User: The target is the stress-response A/B barrel domain-containing protein from Nitrospirota bacterium.

Target sequence: MIRHIVLFKLKPNITKQEVEGLTKGLNGLKESIKQVRALTVEMDVGGTPSSCDLALDALFDNMADVKTYSESPAHIEIVKMVERLCESRMKIDYQIKDASL

Starting antibody Fv, with heavy (H:) and light (L:) chains each numbered sequentially: VH: DVQLQESGPGLVKPSQSLSLTCTVTGYSITGAFSWNWIRQFPGNELEWMGYISFRGKTSYNPSLKSRISITRDTSKNQFFLQLNPVTTEDTATYYCARDMGGLLFFAYWGQGTLVTVSA VL: DIKMTQSPSLMSASPGEKVTMTCSASSSEGFIYWYQQKPRSSPKPWIYLASLLASGVPARFSGSGSGTSYSLTISSMEAEDAATYYCQQEKDDLATFGAGTKLEIK

Co-folded model of the target and the binder:
Amino acid sequence: MIRHIVLFKLKPNITKQEVEGLTKGLNGLKESIKQVRALTVEMDVGGTPSSCDLALDALFDNMADVKTYSESPAHIEIVKMVERLCESRMKIDYQIKDASL
Amino acid sequence: DVQLQESGPGLVKPSQSLSLTCTVTGYSITGAFSWNWIRQFPGNELEWMGYISFRGKTSYNPSLKSRISITRDTSKNQFFLQLNPVTTEDTATYYCARDMGGLLFFAYWGQGTLVTVSA
Amino acid sequence: DIKMTQSPSLMSASPGEKVTMTCSASSSEGFIYWYQQKPRSSPKPWIYLASLLASGVPARFSGSGSGTSYSLTISSMEAEDAATYYCQQEKDDLATFGAGTKLEIK
Repeated sequence: MIRHIVLFKLKPNITKQEVEGLTKGLNGLKESIKQVRALTVEMDVGGTPSSCDLALDALFDNMADVKTYSESPAHIEIVKMVERLCESRMKIDYQIKDASL
Repeated sequence: DVQLQESGPGLVKPSQSLSLTCTVTGYSITGAFSWNWIRQFPGNELEWMGYISFRGKTSYNPSLKSRISITRDTSKNQFFLQLNPVTTEDTATYYCARDMGGLLFFAYWGQGTLVTVSA
Repeated sequence: DIKMTQSPSLMSASPGEKVTMTCSASSSEGFIYWYQQKPRSSPKPWIYLASLLASGVPARFSGSGSGTSYSLTISSMEAEDAATYYCQQEKDDLATFGAGTKLEIK
């Protein structure tokens, strides 16, 4: 299985409605695309200089499903919102073993 | 690109059932999104009626919940509105629409079809 | 029930004028969207999350507001902007529209 993690830094001065809308839109990807096995979006609680603001954590069967997810219309729309509201993002995709569940 | 088109009878008698079809091209209705019905009254007021999601979950406007049913035929890439019974106050232009994934913001609309409820 | 109140119901503006119309929501915890509709056409997505312009919307448009009070502004009116503008709230998996503001060109 593949674990897909994205860390986001929000732009300064974005509104509460924008943050809540982005979070809802990202969480909606869990229900909008069948290939997503699991997806959570959580706000940072640490608040340190090295902290990000949001994390997306998703699970897929394989990298082909990650590609299908990234090319879907729902994902394309949310990326536009991410580019408008986030200063930066970083992502990692890594293999997990079924026994480590 | 995604396109939506409404079809069905333009005239319905009071106390009967209104049935409309939305035909979707350019995207599978089982792939993602919510698939919505919205109507516009002769005075131009808009009312969201409800949706069927890509997974087949329905959600309805509480004002209509005793009269509305939204269903689909995934083999034809169509979803349907039934409103039963109707009165003359259900005379409106009926639109089908797709949301923006996770948000009830209607990014794509059909052309609309006028339904007149008259004796 | 959630109610969306738009004001004014009708207004007109000359080319180049700044235009502002308002939308009041009965609940402060919803998402706010705007649509443009011209005669004999379906509504077009215009603004989402109160302030983000939909694809293809001219930069002269802006949206603002918070809580229960929101506005749509056109910095300089153009003839093509004559239309009816609807606000909509999304809350608790429900969508509710305002009655619209009809904007005419002088």

Advisor: The structures here are models, so every effect on binding is a prediction rather than a measurement.

User: What happens with H:Gly31 to Trp and H:Phe54 to Tyr?

Advisor: Predicted binding is essentially unchanged. In CDR-H1, the tryptophan only grazes the target, as the glycine does. In CDR-H2, the tyrosine keeps the packing on target Glu31 and Ser32 and adds hydrogen bonds to their backbone, without net benefit. The starting design remains the working design.

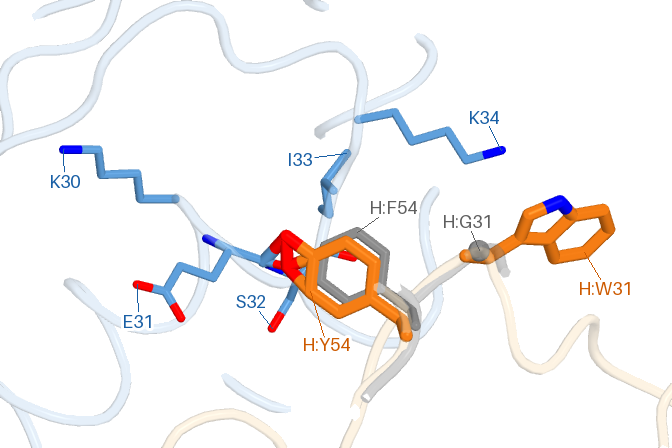
H:Gly31 to Trp and H:Phe54 to Tyr near target Glu31 and Ser32, with old side chains gray, new ones orange and target residues blue. These views use one predicted model apiece and draw its polar contacts as dashes; a bond that most other predictions lack is treated as absent in the text.

User: And H:Gly102 to Ala, in CDR-H3?

Advisor: The calculation favors it. The backbone hydrogen bond to target Lys24 persists, and the new methyl group packs against that lysine. H:Arg55 also gains a hydrogen bond to the target's Glu31 backbone. Alanine may help by filling a small gap and stiffening the loop. This becomes the working design.

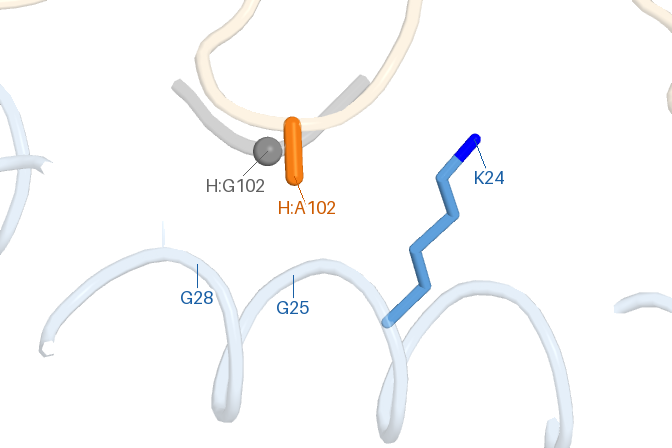
H:Gly102 to Ala with target Lys24, Gly25 and Gly28.

User: What about H:Asp99 to Pro with H:Leu103 to Phe, in the same loop?

Advisor: The pair is predicted to strengthen binding. Where leucine packs only on target Lys24, phenylalanine also covers Gly21, Gly25 and Met81. Helical glycines leave a flat surface that plausibly suits a ring.

The proline barely reaches target Glu77, but replacing the aspartate, which has no steady contact, removes a negative charge nearby. H:Arg98 now forms a salt bridge with Glu77, and H:Met100 and H:Gly101 contact it too, while H:Arg55 lets go of target Glu31. The mutations cannot be credited separately, and both carry forward.

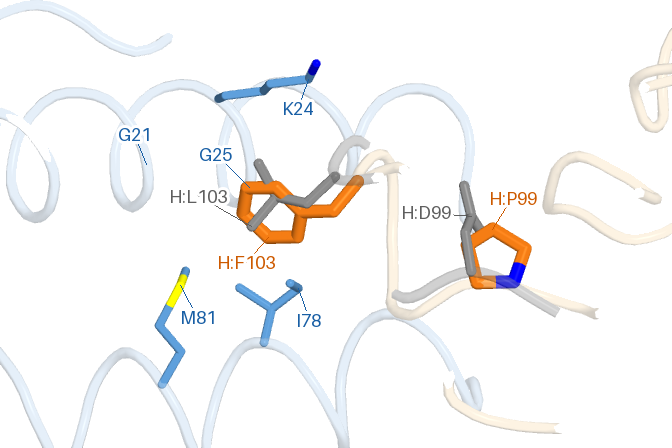
H:Asp99 to Pro and H:Leu103 to Phe, with target Gly21, Lys24, Gly25, Ile78 and Met81.

User: How does L:Leu52 to Thr fare?

Advisor: It scores far below the working design and is dropped. This CDR-L2 leucine packs on target Arg84 and Leu85, and with threonine the complex cannot be modeled reliably. A shorter, more polar side chain probably fails to cover that nonpolar patch.

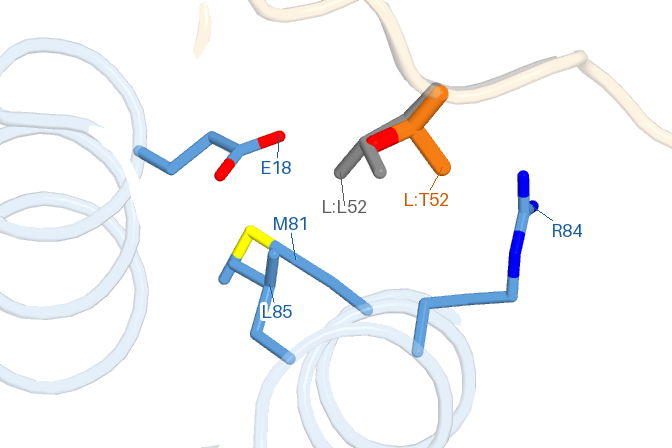
L:Leu52 to Thr, overlaid on the earlier pose, with target Glu18, Met81, Arg84 and Leu85.

User: What about L:Leu49 to Phe together with L:Leu52 to His?

Advisor: Predicted binding is much weaker, so both CDR-L2 leucines stay. The phenylalanine packs on target Met81 as well as Gly21. The histidine keeps Leu85 and hydrogen-bonds to Glu18, but gives up Arg84. L:Tyr48 loses target Met81, L:Ala50 loses its hydrogen bond to target Gln17, and L:Glu29 gains a salt bridge to target Lys16 but approaches the like-charged Glu20. The rings may disturb a close fit, though either could be responsible.

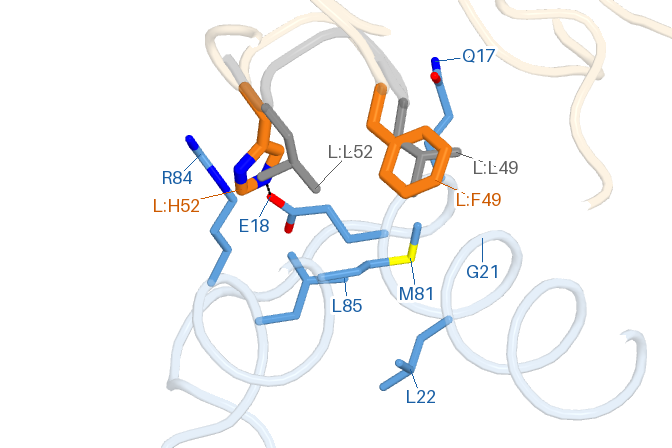
L:Leu49 to Phe and L:Leu52 to His, with target Glu18, Gly21, Met81, Arg84 and Leu85.

User: And H:Arg98 to Val with L:Tyr48 to Trp?

Advisor: The calculation strongly disfavors this design, and it is set aside. Valine cannot make the salt bridge to target Glu77, and H:Gly101 loses its backbone hydrogen bond there. At the light-chain framework position, tryptophan packs on target Met81 just as tyrosine does. The lost charge pair is a likely cause, but the larger ring may contribute.

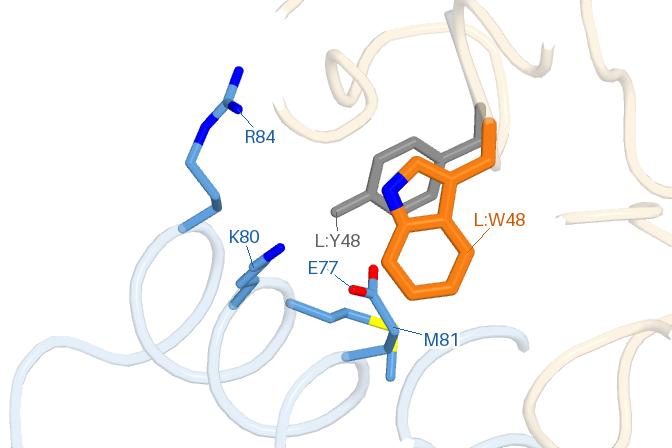
L:Tyr48 to Trp with target Glu77, Lys80, Met81 and Arg84.

User: What does H:Ala107 to Leu do?

Advisor: It is predicted to be advantageous and joins the working design. The CDR-H3 alanine has no steady target contact, whereas leucine reaches Glu77, presumably packing on its nonpolar stem. That appears to outweigh the loss of the H:Met100 and H:Gly101 contacts with the same glutamate.

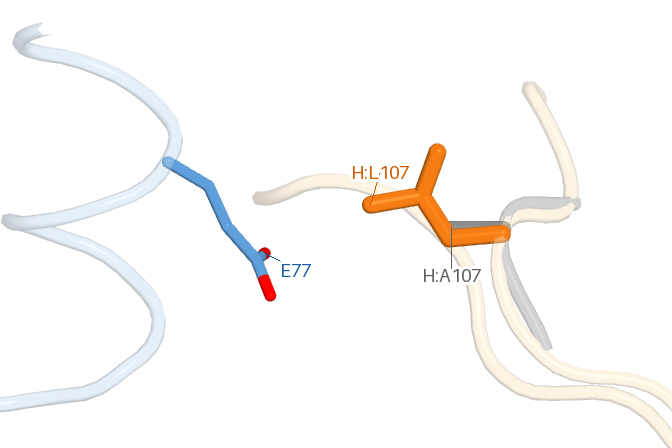
H:Ala107 to Leu with target Glu77.

User: How about H:Pro99 to His and L:Leu53 to Ile?

Advisor: This design scores far below the working design, which stays as it is. The CDR-L2 isoleucine retains the backbone hydrogen bond to target Arg84, while the histidine lacks even the proline's light touch on Glu77. H:Leu107 loses that glutamate as H:Phe33 and H:Gly101 gain it. The reshuffling suggests that proline helps shape CDR-H3, although neither mutation is isolated.

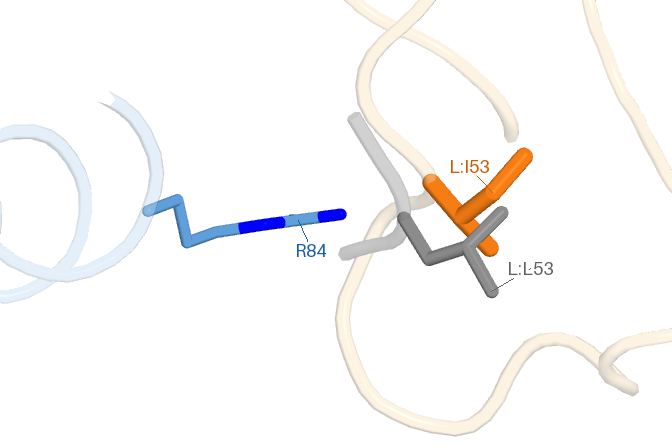
L:Leu53 to Ile with target Arg84.

User: What follows from H:Ala102 to Leu with H:Phe103 to Arg?

Advisor: They are predicted to weaken binding greatly and are not kept. In the working design, the alanine just brushes target Lys24 and Gly28, and the phenylalanine covers Gly21, Lys24, Gly25, Ile78 and Met81. The variant has no dependable binding pose. Arginine would put positive charge on a largely nonpolar patch beside a lysine, and leucine may be too bulky.

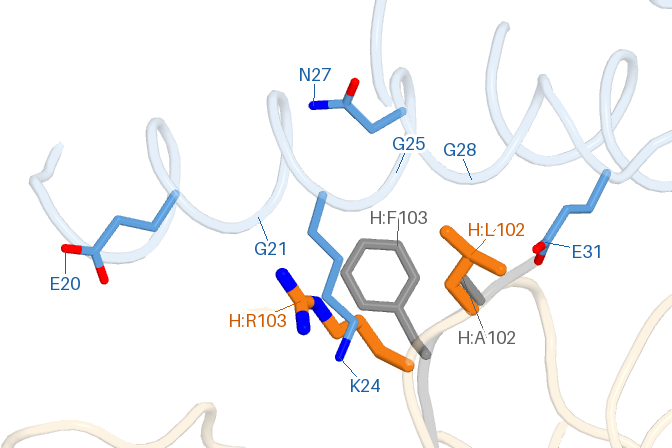
H:Ala102 to Leu and H:Phe103 to Arg, overlaid on the earlier pose, with target Gly21, Lys24, Gly25 and Gly28.

User: And L:Gly30 to Tyr, in CDR-L1?

Advisor: Predicted binding hardly moves. Both residues only skim target Gln17, so the ring seems to find nothing to pack against. The glycine stays.

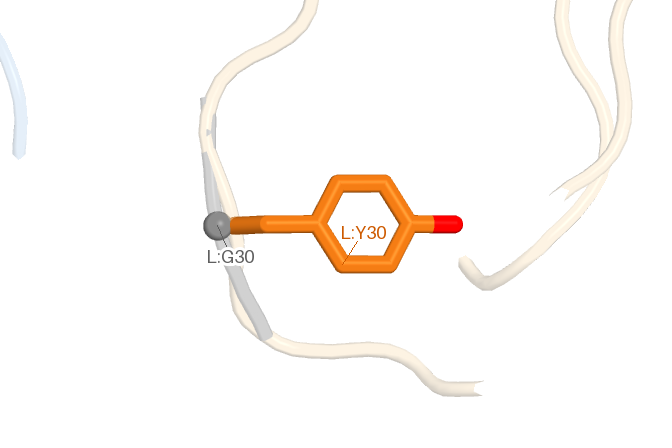
L:Gly30 to Tyr, with no target residue near enough to draw.

User: What about H:Gly31 to Ser?

Advisor: It scores level with the working design and is not adopted. Like glycine, serine makes only glancing contact with target Glu31 and Ser32, consistent with a peripheral position.

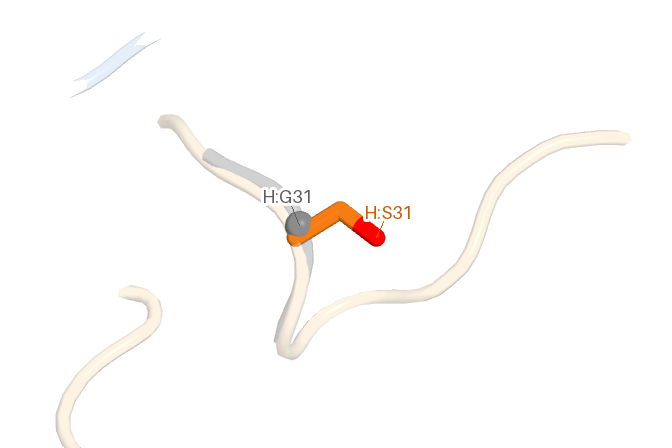
H:Gly31 to Ser, with no target residue close enough to show.

User: How do L:Tyr48 to Phe and L:Leu53 to Arg fare?

Advisor: They are predicted to be tolerated, without gain, so neither carries forward. The ring still packs on target Met81, suggesting the hydroxyl is dispensable. The hydrogen bond to target Arg84 uses the binder's backbone and survives. Elsewhere, H:Met100 gains packing on target Glu77 and Ile78, while L:Leu49 loses Met81 and L:Ala50 loses Gln17.

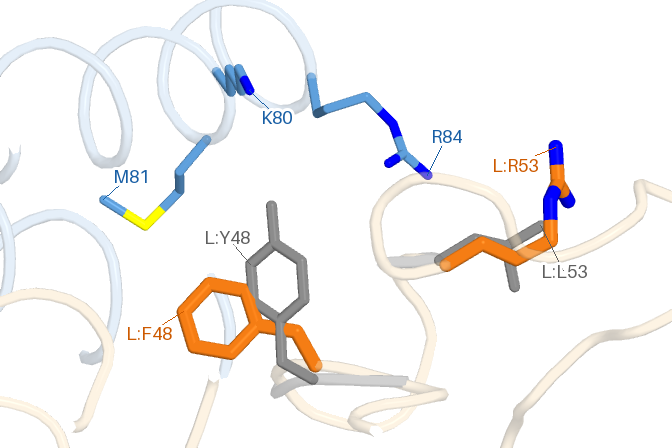
L:Tyr48 to Phe and L:Leu53 to Arg, with target Lys80, Met81 and Arg84.

User: And L:Leu49 to Lys?

Advisor: It is predicted to be highly damaging, so leucine stays. The leucine packs on target Gly21 and Met81, and with lysine no convincing complex emerges. Burying a charge against that nonpolar surface is probably costly.

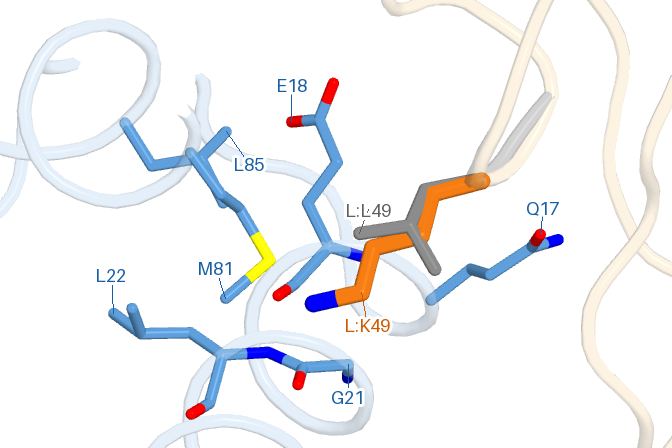
L:Leu49 to Lys, overlaid on the earlier pose, with target Gly21, Leu22, Met81 and Leu85.

User: What about H:Ala102 to Lys with L:Leu49 to Phe?

Advisor: The calculation heavily disfavors the pair, leaving the working design unchanged. No reliable pose is found. Lysine would bring bulk and like charge next to target Lys24, and phenylalanine may crowd leucine's place on Gly21 and Met81. Their separate effects are unresolved.

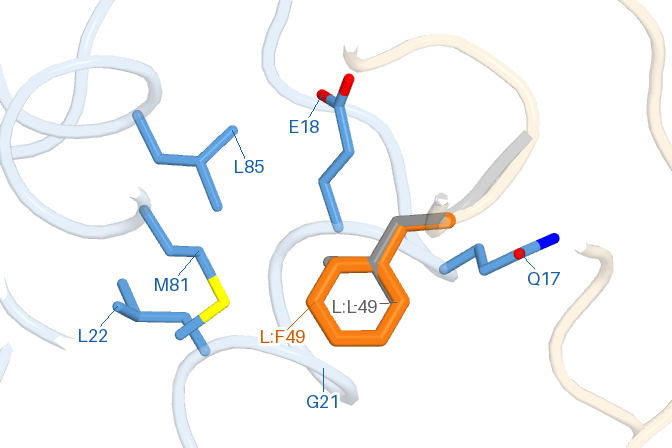
L:Leu49 to Phe, overlaid on the earlier pose, with target Gly21, Leu22, Met81 and Leu85.

User: And L:Ile32 to Lys, in CDR-L1?

Advisor: Predicted binding is about the same, and isoleucine stays. The backbone hydrogen bond to target Gln17 remains, but L:Phe31, L:Ala50 and L:Tyr70 all lose contact with that glutamine. The contacts do not explain why this costs so little.

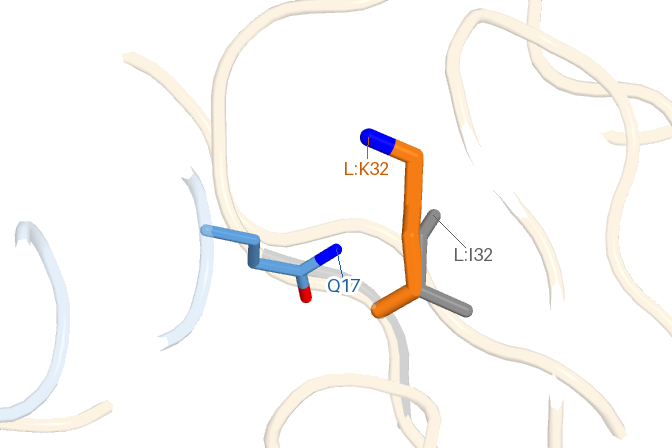
L:Ile32 to Lys with target Gln17.

User: Which design is best overall?

Advisor: The one combining H:Asp99 to Pro, H:Gly102 to Ala, H:Leu103 to Phe and H:Ala107 to Leu, all in CDR-H3. It scores far above the start, and its interface is modeled with confidence.

Its sequence is: VH: DVQLQESGPGLVKPSQSLSLTCTVTGYSITGAFSWNWIRQFPGNELEWMGYISFRGKTSYNPSLKSRISITRDTSKNQFFLQLNPVTTEDTATYYCARPMGAFLFFLYWGQGTLVTVSA VL: DIKMTQSPSLMSASPGEKVTMTCSASSSEGFIYWYQQKPRSSPKPWIYLASLLASGVPARFSGSGSGTSYSLTISSMEAEDAATYYCQQEKDDLATFGAGTKLEIK

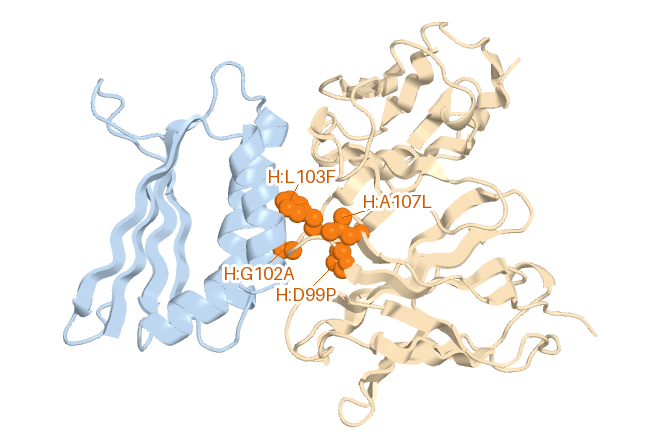
The final complex, with the target pale blue, the binder pale orange and the changed side chains as orange spheres.

User: What does this target want from a binder?

Advisor: The predictions favor close nonpolar packing on its helices: an aromatic H:Phe103 over target Gly21, Gly25, Ile78 and Met81, L:Leu49 on Gly21 and Met81, and L:Leu52 on Arg84 and Leu85. Around target Glu77, they favor a positive H:Arg98, an aliphatic H:Leu107 and a neighboring H:Pro99. Target Lys24 is met by a small H:Ala102, the L:Phe31 ring and a salt bridge from L:Glu90. Hydrogen bonds to target Gln17, Glu18 and Arg84 complete the light-chain contact.

The predictions disfavor charge at L:49 and a small polar residue at L:52. Designs with long side chains at H:102, rings at L:49, or no H:Arg98 or H:Pro99 also score poorly, though always alongside another mutation. The substitutions tried at the peripheral H:31 and L:30 offer no predicted gain.